# A minibinder against a Thermococcus DUF6884 domain-containing protein

The surface that this minibinder covered on the DUF6884 domain-containing protein from Thermococcus had two main parts. One was a helix rich in arginine and lysine, with a serine at its first turn. The other was a neighbouring loop presenting a tyrosine, an aspartate and exposed backbone.

Target sequence: MKKIAIATACGAKKEKFPQPAWRLYKSSRIRHLYKKSRELGYPFYILSARYGLVPAERVLEPYDEILTPSKIQELIPIVSKTLKKFDVVVYYKGGARREYLELMSIASRIANTRLVTFGYANMGDIGKLESIIELVKKNYL

Starting binder, 67 residues: DPLFSPQEDLEDALLEMLERAMGEFMRNPSLKGDMIRKIRSLQREFPDSEAFMEDLEELLRYVEEQQ

In silico complex, binder last:
Amino acid sequence: MKKIAIATACGAKKEKFPQPAWRLYKSSRIRHLYKKSRELGYPFYILSARYGLVPAERVLEPYDEILTPSKIQELIPIVSKTLKKFDVVVYYKGGARREYLELMSIASRIANTRLVTFGYANMGDIGKLESIIELVKKNYL
Amino acid sequence: DPLFSPQEDLEDALLEMLERAMGEFMRNPSLKGDMIRKIRSLQREFPDSEAFMEDLEELLRYVEEQQ
Repeated sequence: MKKIAIATACGAKKEKFPQPAWRLYKSSRIRHLYKKSRELGYPFYILSARYGLVPAERVLEPYDEILTPSKIQELIPIVSKTLKKFDVVVYYKGGARREYLELMSIASRIANTRLVTFGYANMGDIGKLESIIELVKKNYL
Repeated sequence: DPLFSPQEDLEDALLEMLERAMGEFMRNPSLKGDMIRKIRSLQREFPDSEAFMEDLEELLRYVEEQQ
């Protein structure tokens, strides 16, 4: 049985107090993906510029870190270690700066974890999540 | 889940529709003006939803950056 996780990047604006990662960011995208992930029964991870790839339920402190090239290099081994727990990560790439996809791409190659991306013209919108996971389960993706 | 409201469910549905429209725009760049107008109309309709406004601003930025 494939170990599949769902992921997306953090949001730019944060709430002011520590709280679970899925609530920390002022983002409909993240809230919506978390809801879908719970409905489908898959773990949901958020790629944070400060904390790396964290489970949605982890309580995080607010931060202002931006994802610079040096920060990408710092986070690669951290994110790769998390990715090694999974065979496939389904990553929604909409709504985030390209640096987050770069980090996920590099870290997943190092982890030998398959990264399946979607969003916008690439396999549609968040509503496609279930069908994408079904294709992954059947080895079509 | 008491953290999800009918307003948030509407915003999620609208975001899905916008993301689908984004795919159409990327395949047909002549839709750029229509896409911008749609996003700005939603920003005017939902001025107090900080999370939705942030998502709309990110989409608008992406559309405006395309040639």

The binder met this surface with its N-terminal loop and its first and third helices. All structures and binding outcomes here were predicted by a model, and none was measured. Each candidate carried replacements in the binder, made on the best design so far and compared with it.

## Candidate 1: L3S/D9E/A51E

In the starting design, loop residue Leu3 rested on the target's Trp22, Asp9 in helix 1 paired with its Lys35, and Ala51 in helix 3 lay against its Lys26 and Ser27. The model rated the candidate less likely to bind. No reliable pose emerged, so contacts could not explain the result, although serine offers a tryptophan little nonpolar surface.

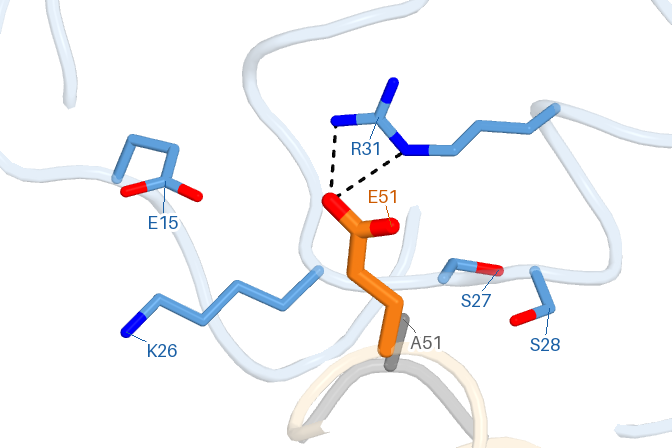
A51E beside target Lys26, Ser27 and Ser28, with the old side chain gray, the new one orange and target residues blue. These views use one predicted model apiece and draw its polar contacts as dashes; the text goes by what most predictions agree on, which may be fewer bonds.

## Candidate 2: D12K/R27D

Two charges in helix 1 were reversed: Asp12 had formed a salt bridge with target Arg31 and touched His32, while Arg27 only grazed target Ala121. Binding was predicted to be less likely, and the binder's placement was uncertain. A lysine facing Arg31 may have turned attraction into repulsion.

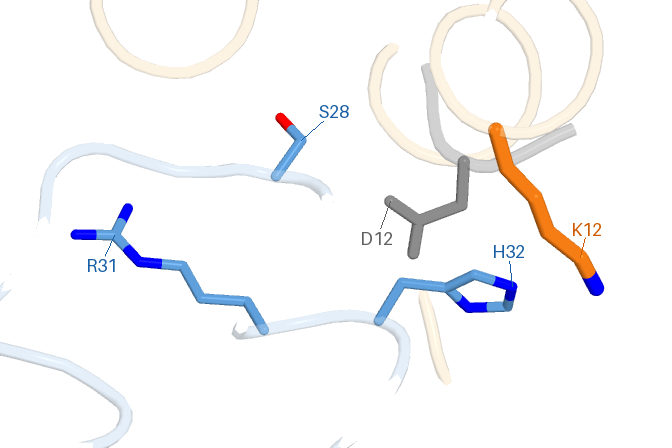
D12K with target Ser28, Arg31 and His32.

## Candidate 3: E8Q/E19M

In helix 1, Glu8 had paired with target Arg31. Glu19 had hydrogen-bonded to the target's Tyr92 and Ile126 backbone, close to the like charge of Asp125. By the model, this candidate was less likely to bind. It gave no dependable structure, but glutamine lacks the charge for a salt bridge and methionine accepts hydrogen bonds poorly.

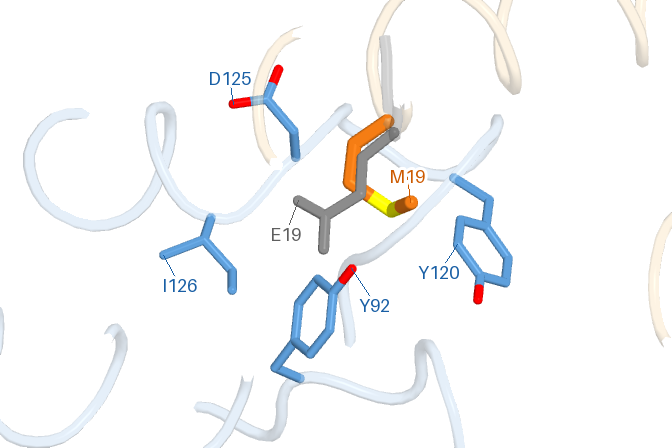
E19M laid onto the earlier design's pose, with target Tyr92, Tyr120, Asp125 and Ile126.

## Candidate 4: E8D/E16Y

Glu8, the partner of target Arg31, was shortened. Tyrosine replaced Glu16, two turns along the helix, which had hydrogen-bonded to target His32 near Asp125. The predicted likelihood of binding fell. With no trustworthy pose, aspartate's shorter reach and tyrosine's bulk remained only possible causes.

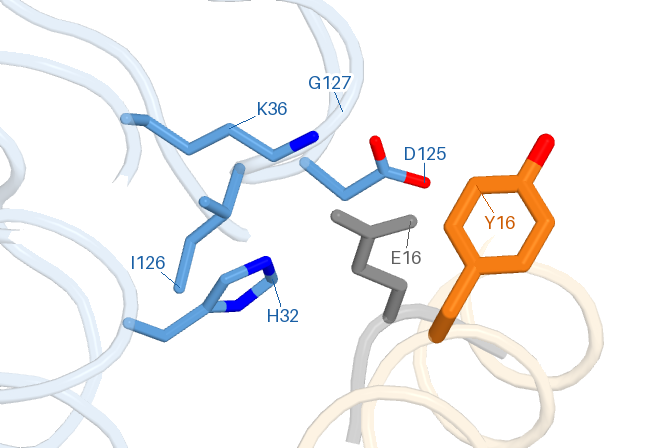
E16Y among target His32, Lys36, Asp125 and Gly127.

## Candidate 5: F4E/R27P/D55Q

Loop residue Phe4 had nestled among target Trp22, Arg31 and Lys35, while Arg27 lay at the interface's edge. Asp55 in helix 3 had hydrogen-bonded to the backbone of target Ser28 and Arg29. The model judged binding less likely and could not settle on a pose. Lost aromatic packing, a proline in helix 1 or disturbed hydrogen bonds could each have contributed. The starting design remained the best so far.

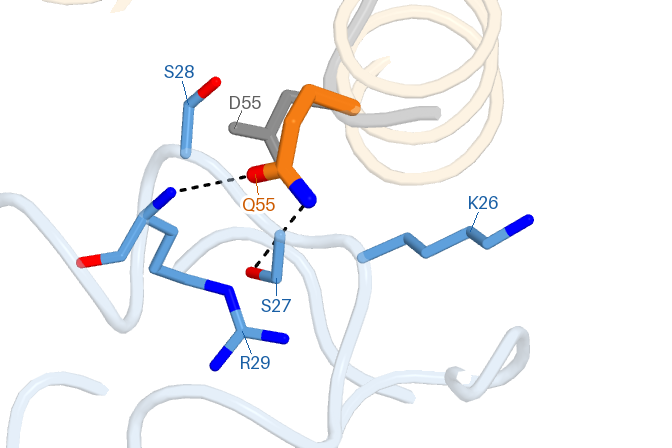
D55Q with target Lys26, Ser27, Ser28 and Arg29.

## Candidate 6: D12F/M26R

In helix 1, Asp12 had bridged to target Arg31, and Met26 had touched target Ala121. This candidate was far more likely to bind, by the model, and both replacements were carried forward.

Phe12 lay against the target's Ser28, Arg31, His32 and Lys35, while Arg26 added a hydrogen bond to the Ala121 backbone. Binder Glu8 gained a salt bridge to target Arg23, and binder Glu11 lost its bridge to Arg31. Arginine and lysine have long hydrocarbon stems, so a ring lying across them may have been worth more than an exposed ion pair, though the two replacements were not tested separately.

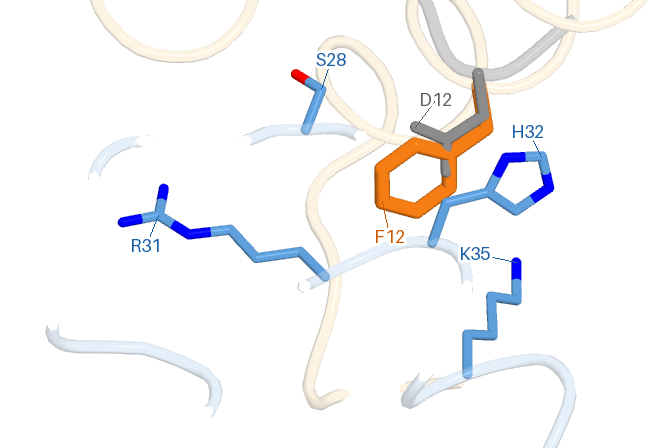
D12F with target Ser28, Arg31, His32 and Lys35.

## Candidate 7: E54Q/L59M

In helix 3, Glu54 had formed a salt bridge with target Lys13, and Leu59 had leaned on target Tyr120. The model found binding more likely, making this the best design so far. Gln54 still touched Lys13, without the charge pairing. Met59 kept the Tyr120 contact and added a hydrogen bond through its own backbone. Flexible methionine perhaps let the helix settle against the ring, but either replacement could have been responsible.

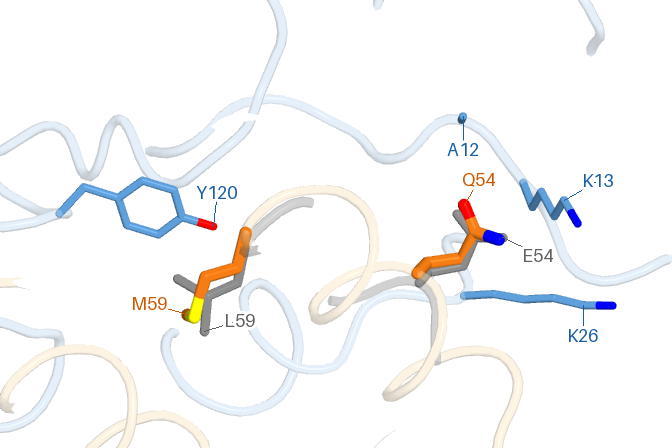
E54Q and L59M with target Lys13, Lys26 and Tyr120.

## Candidate 8: D1K/M22K

The binder's terminal Asp1 had paired with target Arg38, and Met22 in helix 1 had rested on target Tyr120. Binding became far less likely in the prediction. Lys1 found no steady partner, while Lys22 still reached Tyr120. The lost salt bridge and the cost of partly burying a charge were both plausible reasons.

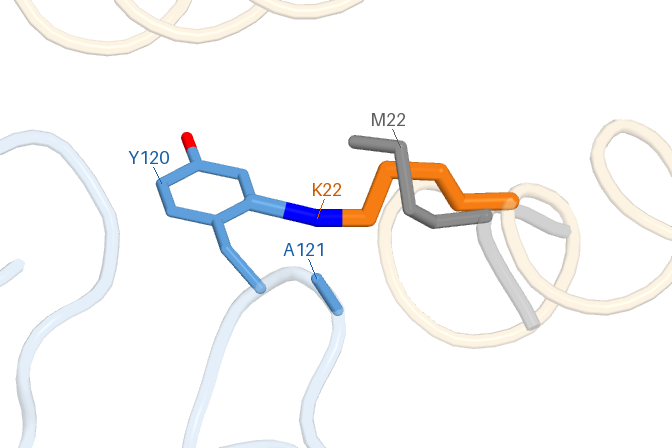
M22K beside target Tyr120 and Ala121.

## Candidate 9: M59S/Y62S

Met59 and Tyr62, a turn apart in helix 3, had both pressed against target Tyr120. With two serines, the design was far less likely to bind, by the model. Each only brushed the ring, and binder Glu58 lost its salt bridge to target Arg29. Serine was probably too small to cover the tyrosine.

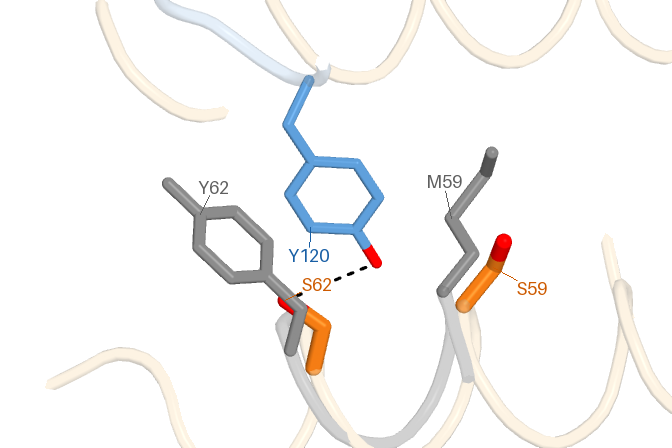
M59S and Y62S with target Tyr120.

## Candidate 10: E16Y/D55H

Glu16 had contacted target His32, Asp125 and Gly127, and Asp55 had bonded to the backbone of target Ser28 and Arg29. The modelled chance of binding dropped sharply. Tyr16 touched only Gly127, and His55 kept just the Arg29 bond of the pair. A carboxylate suits the free amide groups at the start of a helix, and histidine probably capped them less well, though Tyr16 may have shared the cost.

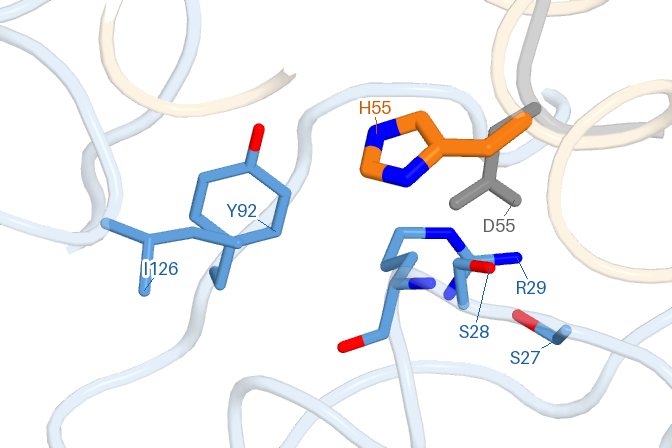
D55H with target Ser27, Ser28 and Arg29.

## Candidate 11: F12R/E58P

Phe12 had covered the target's basic helix, while Glu58 in helix 3 had paired with target Arg29 and touched Gly95. The model made this candidate far less likely to bind and left its position unresolved. Arginine among positive charges and proline within a helix were both credible liabilities.

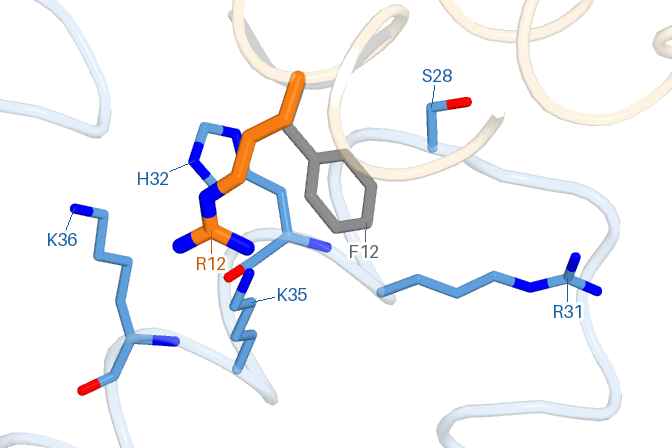
F12R laid onto the earlier design's pose, with target Ser28, Arg31, His32 and Lys35.

## Candidate 12: E19Y/Q54D

Glu19 had hydrogen-bonded to the target's Tyr92 and Tyr120 backbone, and Gln54 had touched its Lys13. Binding was computed to be far less likely. Tyr19 lay against target Tyr120, Asp125 and Ile126 but made neither bond, and Asp54 scarcely reached Lys13. A new salt bridge from binder Glu16 to target Lys36 apparently could not compensate.

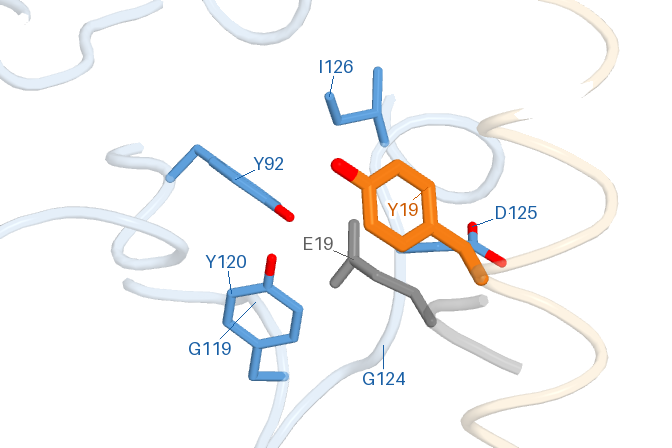
E19Y among target Tyr92, Tyr120, Asp125 and Ile126.

## Candidate 13: F4Q/F12Y

The two phenylalanines had shared target Arg31 and Lys35, with Phe4 also meeting target Trp22. Their replacement left the design far less likely to bind, by the model. Gln4 merely grazed Lys35, Tyr12 contacted target His32 and Ile126, and binder Glu8 lost both its salt bridges. The binder's N-terminal end appeared to have loosened, but the effect of tyrosine's hydroxyl could not be separated from the loss of Phe4.

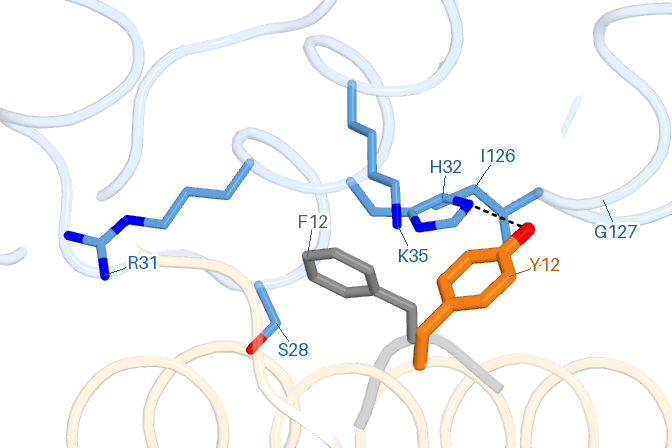
F12Y with target Arg31, His32, Lys35 and Ile126.

## Candidate 14: E8W/F12T/E50S

Glu8 had bridged target Arg23 and Arg31, Phe12 had lain along the basic helix, and Glu50 in helix 3 had paired with target Lys26. The prediction was that binding was far less likely. No clear pose was available to explain it, though removing two acids and a ring plausibly cost both attraction and packing.

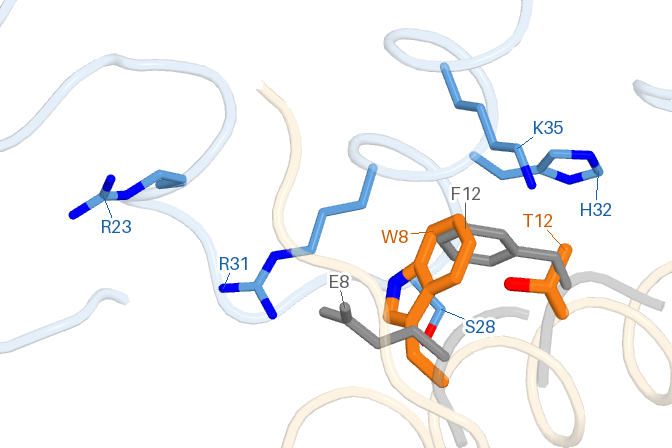
F12T and E8W with target Arg23, Arg31, His32 and Lys35.

## Candidate 15: F12T/E16R

Phe12 and Glu16, on successive turns of helix 1, had both contacted target His32. By the model, the candidate was far less likely to bind, and it could not be placed with confidence. Threonine probably covered too little surface, and arginine added positive charge near an already basic helix.

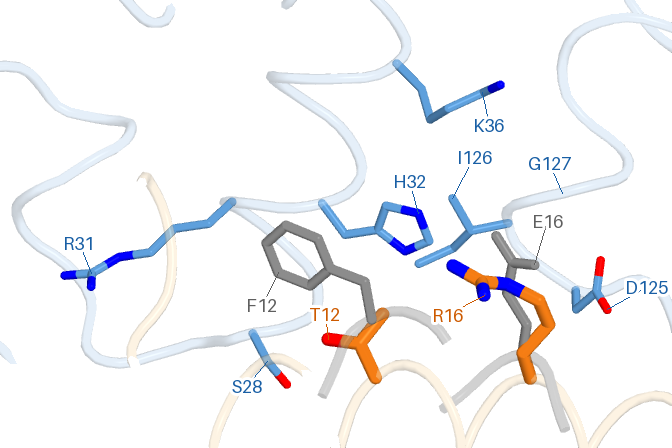
E16R and F12T with target Arg31, His32, Lys36 and Asp125.

## Candidate 16: E16D/R26M/A51V

Glu16 had hydrogen-bonded to target His32, Arg26 had rested on target Ala121, and Ala51 had touched target Lys26 and Ser27. The model rated this candidate more likely to bind, and all three replacements were kept.

Asp16 exchanged the His32 bond for one to the backbone of target Gly127, while staying near the like charge of Asp125. Val51 extended its contacts to target Ser28 and Arg31, although binder Phe52 lost its backbone bond to Ser28. The new hydrogen bond or the fuller packing may have helped. Restored Met26 still touched Ala121, suggesting that arginine was not essential there.

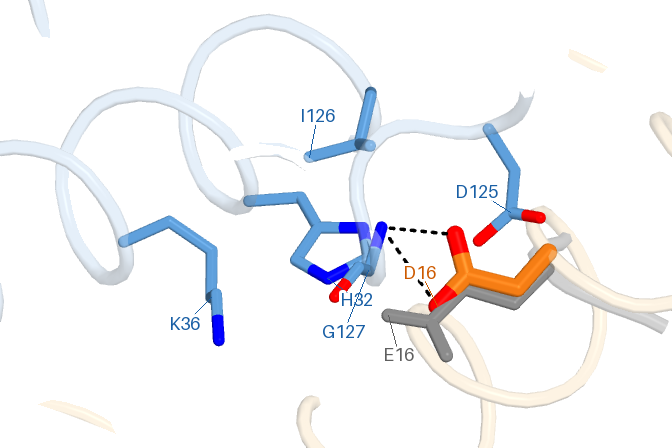
E16D with target His32, Asp125 and Gly127.

## The final design

Candidate 16 was the best overall. It differed from the start by D12F/E16D/A51V/E54Q/L59M and was predicted to be far more likely to bind, with a confidently modelled interface.

Final sequence: DPLFSPQEDLEFALLDMLERAMGEFMRNPSLKGDMIRKIRSLQREFPDSEVFMQDLEEMLRYVEEQQ

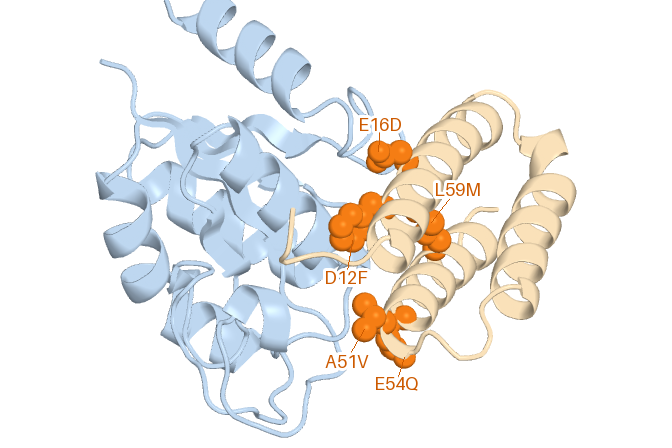
The whole final complex, with the target pale blue, the binder pale orange and side chains that differ from the start as orange spheres.

## What this target wants from a binder

Along the target's basic helix, the predictions favored phenylalanines at binder positions 4 and 12, lying on Arg31 and Lys35. Acids at positions 1, 8, 9, 50 and 58 paired with positive charges on and near that helix. Aspartate at 55 capped its first turn, with a small nonpolar side chain at 51 alongside.

At the target's loop, they favored large, uncharged side chains at binder positions 22, 59 and 62 around Tyr120, with a short acid at 16 and glutamate at 19 accepting backbone hydrogen bonds.

They disfavored positive charge at positions 1, 12, 16 and 22, bulky rings in place of the hydrogen-bonding acids, small polar residues at the packing sites, and proline within the helices. Because every candidate combined replacements, each preference for a single position remained an inference.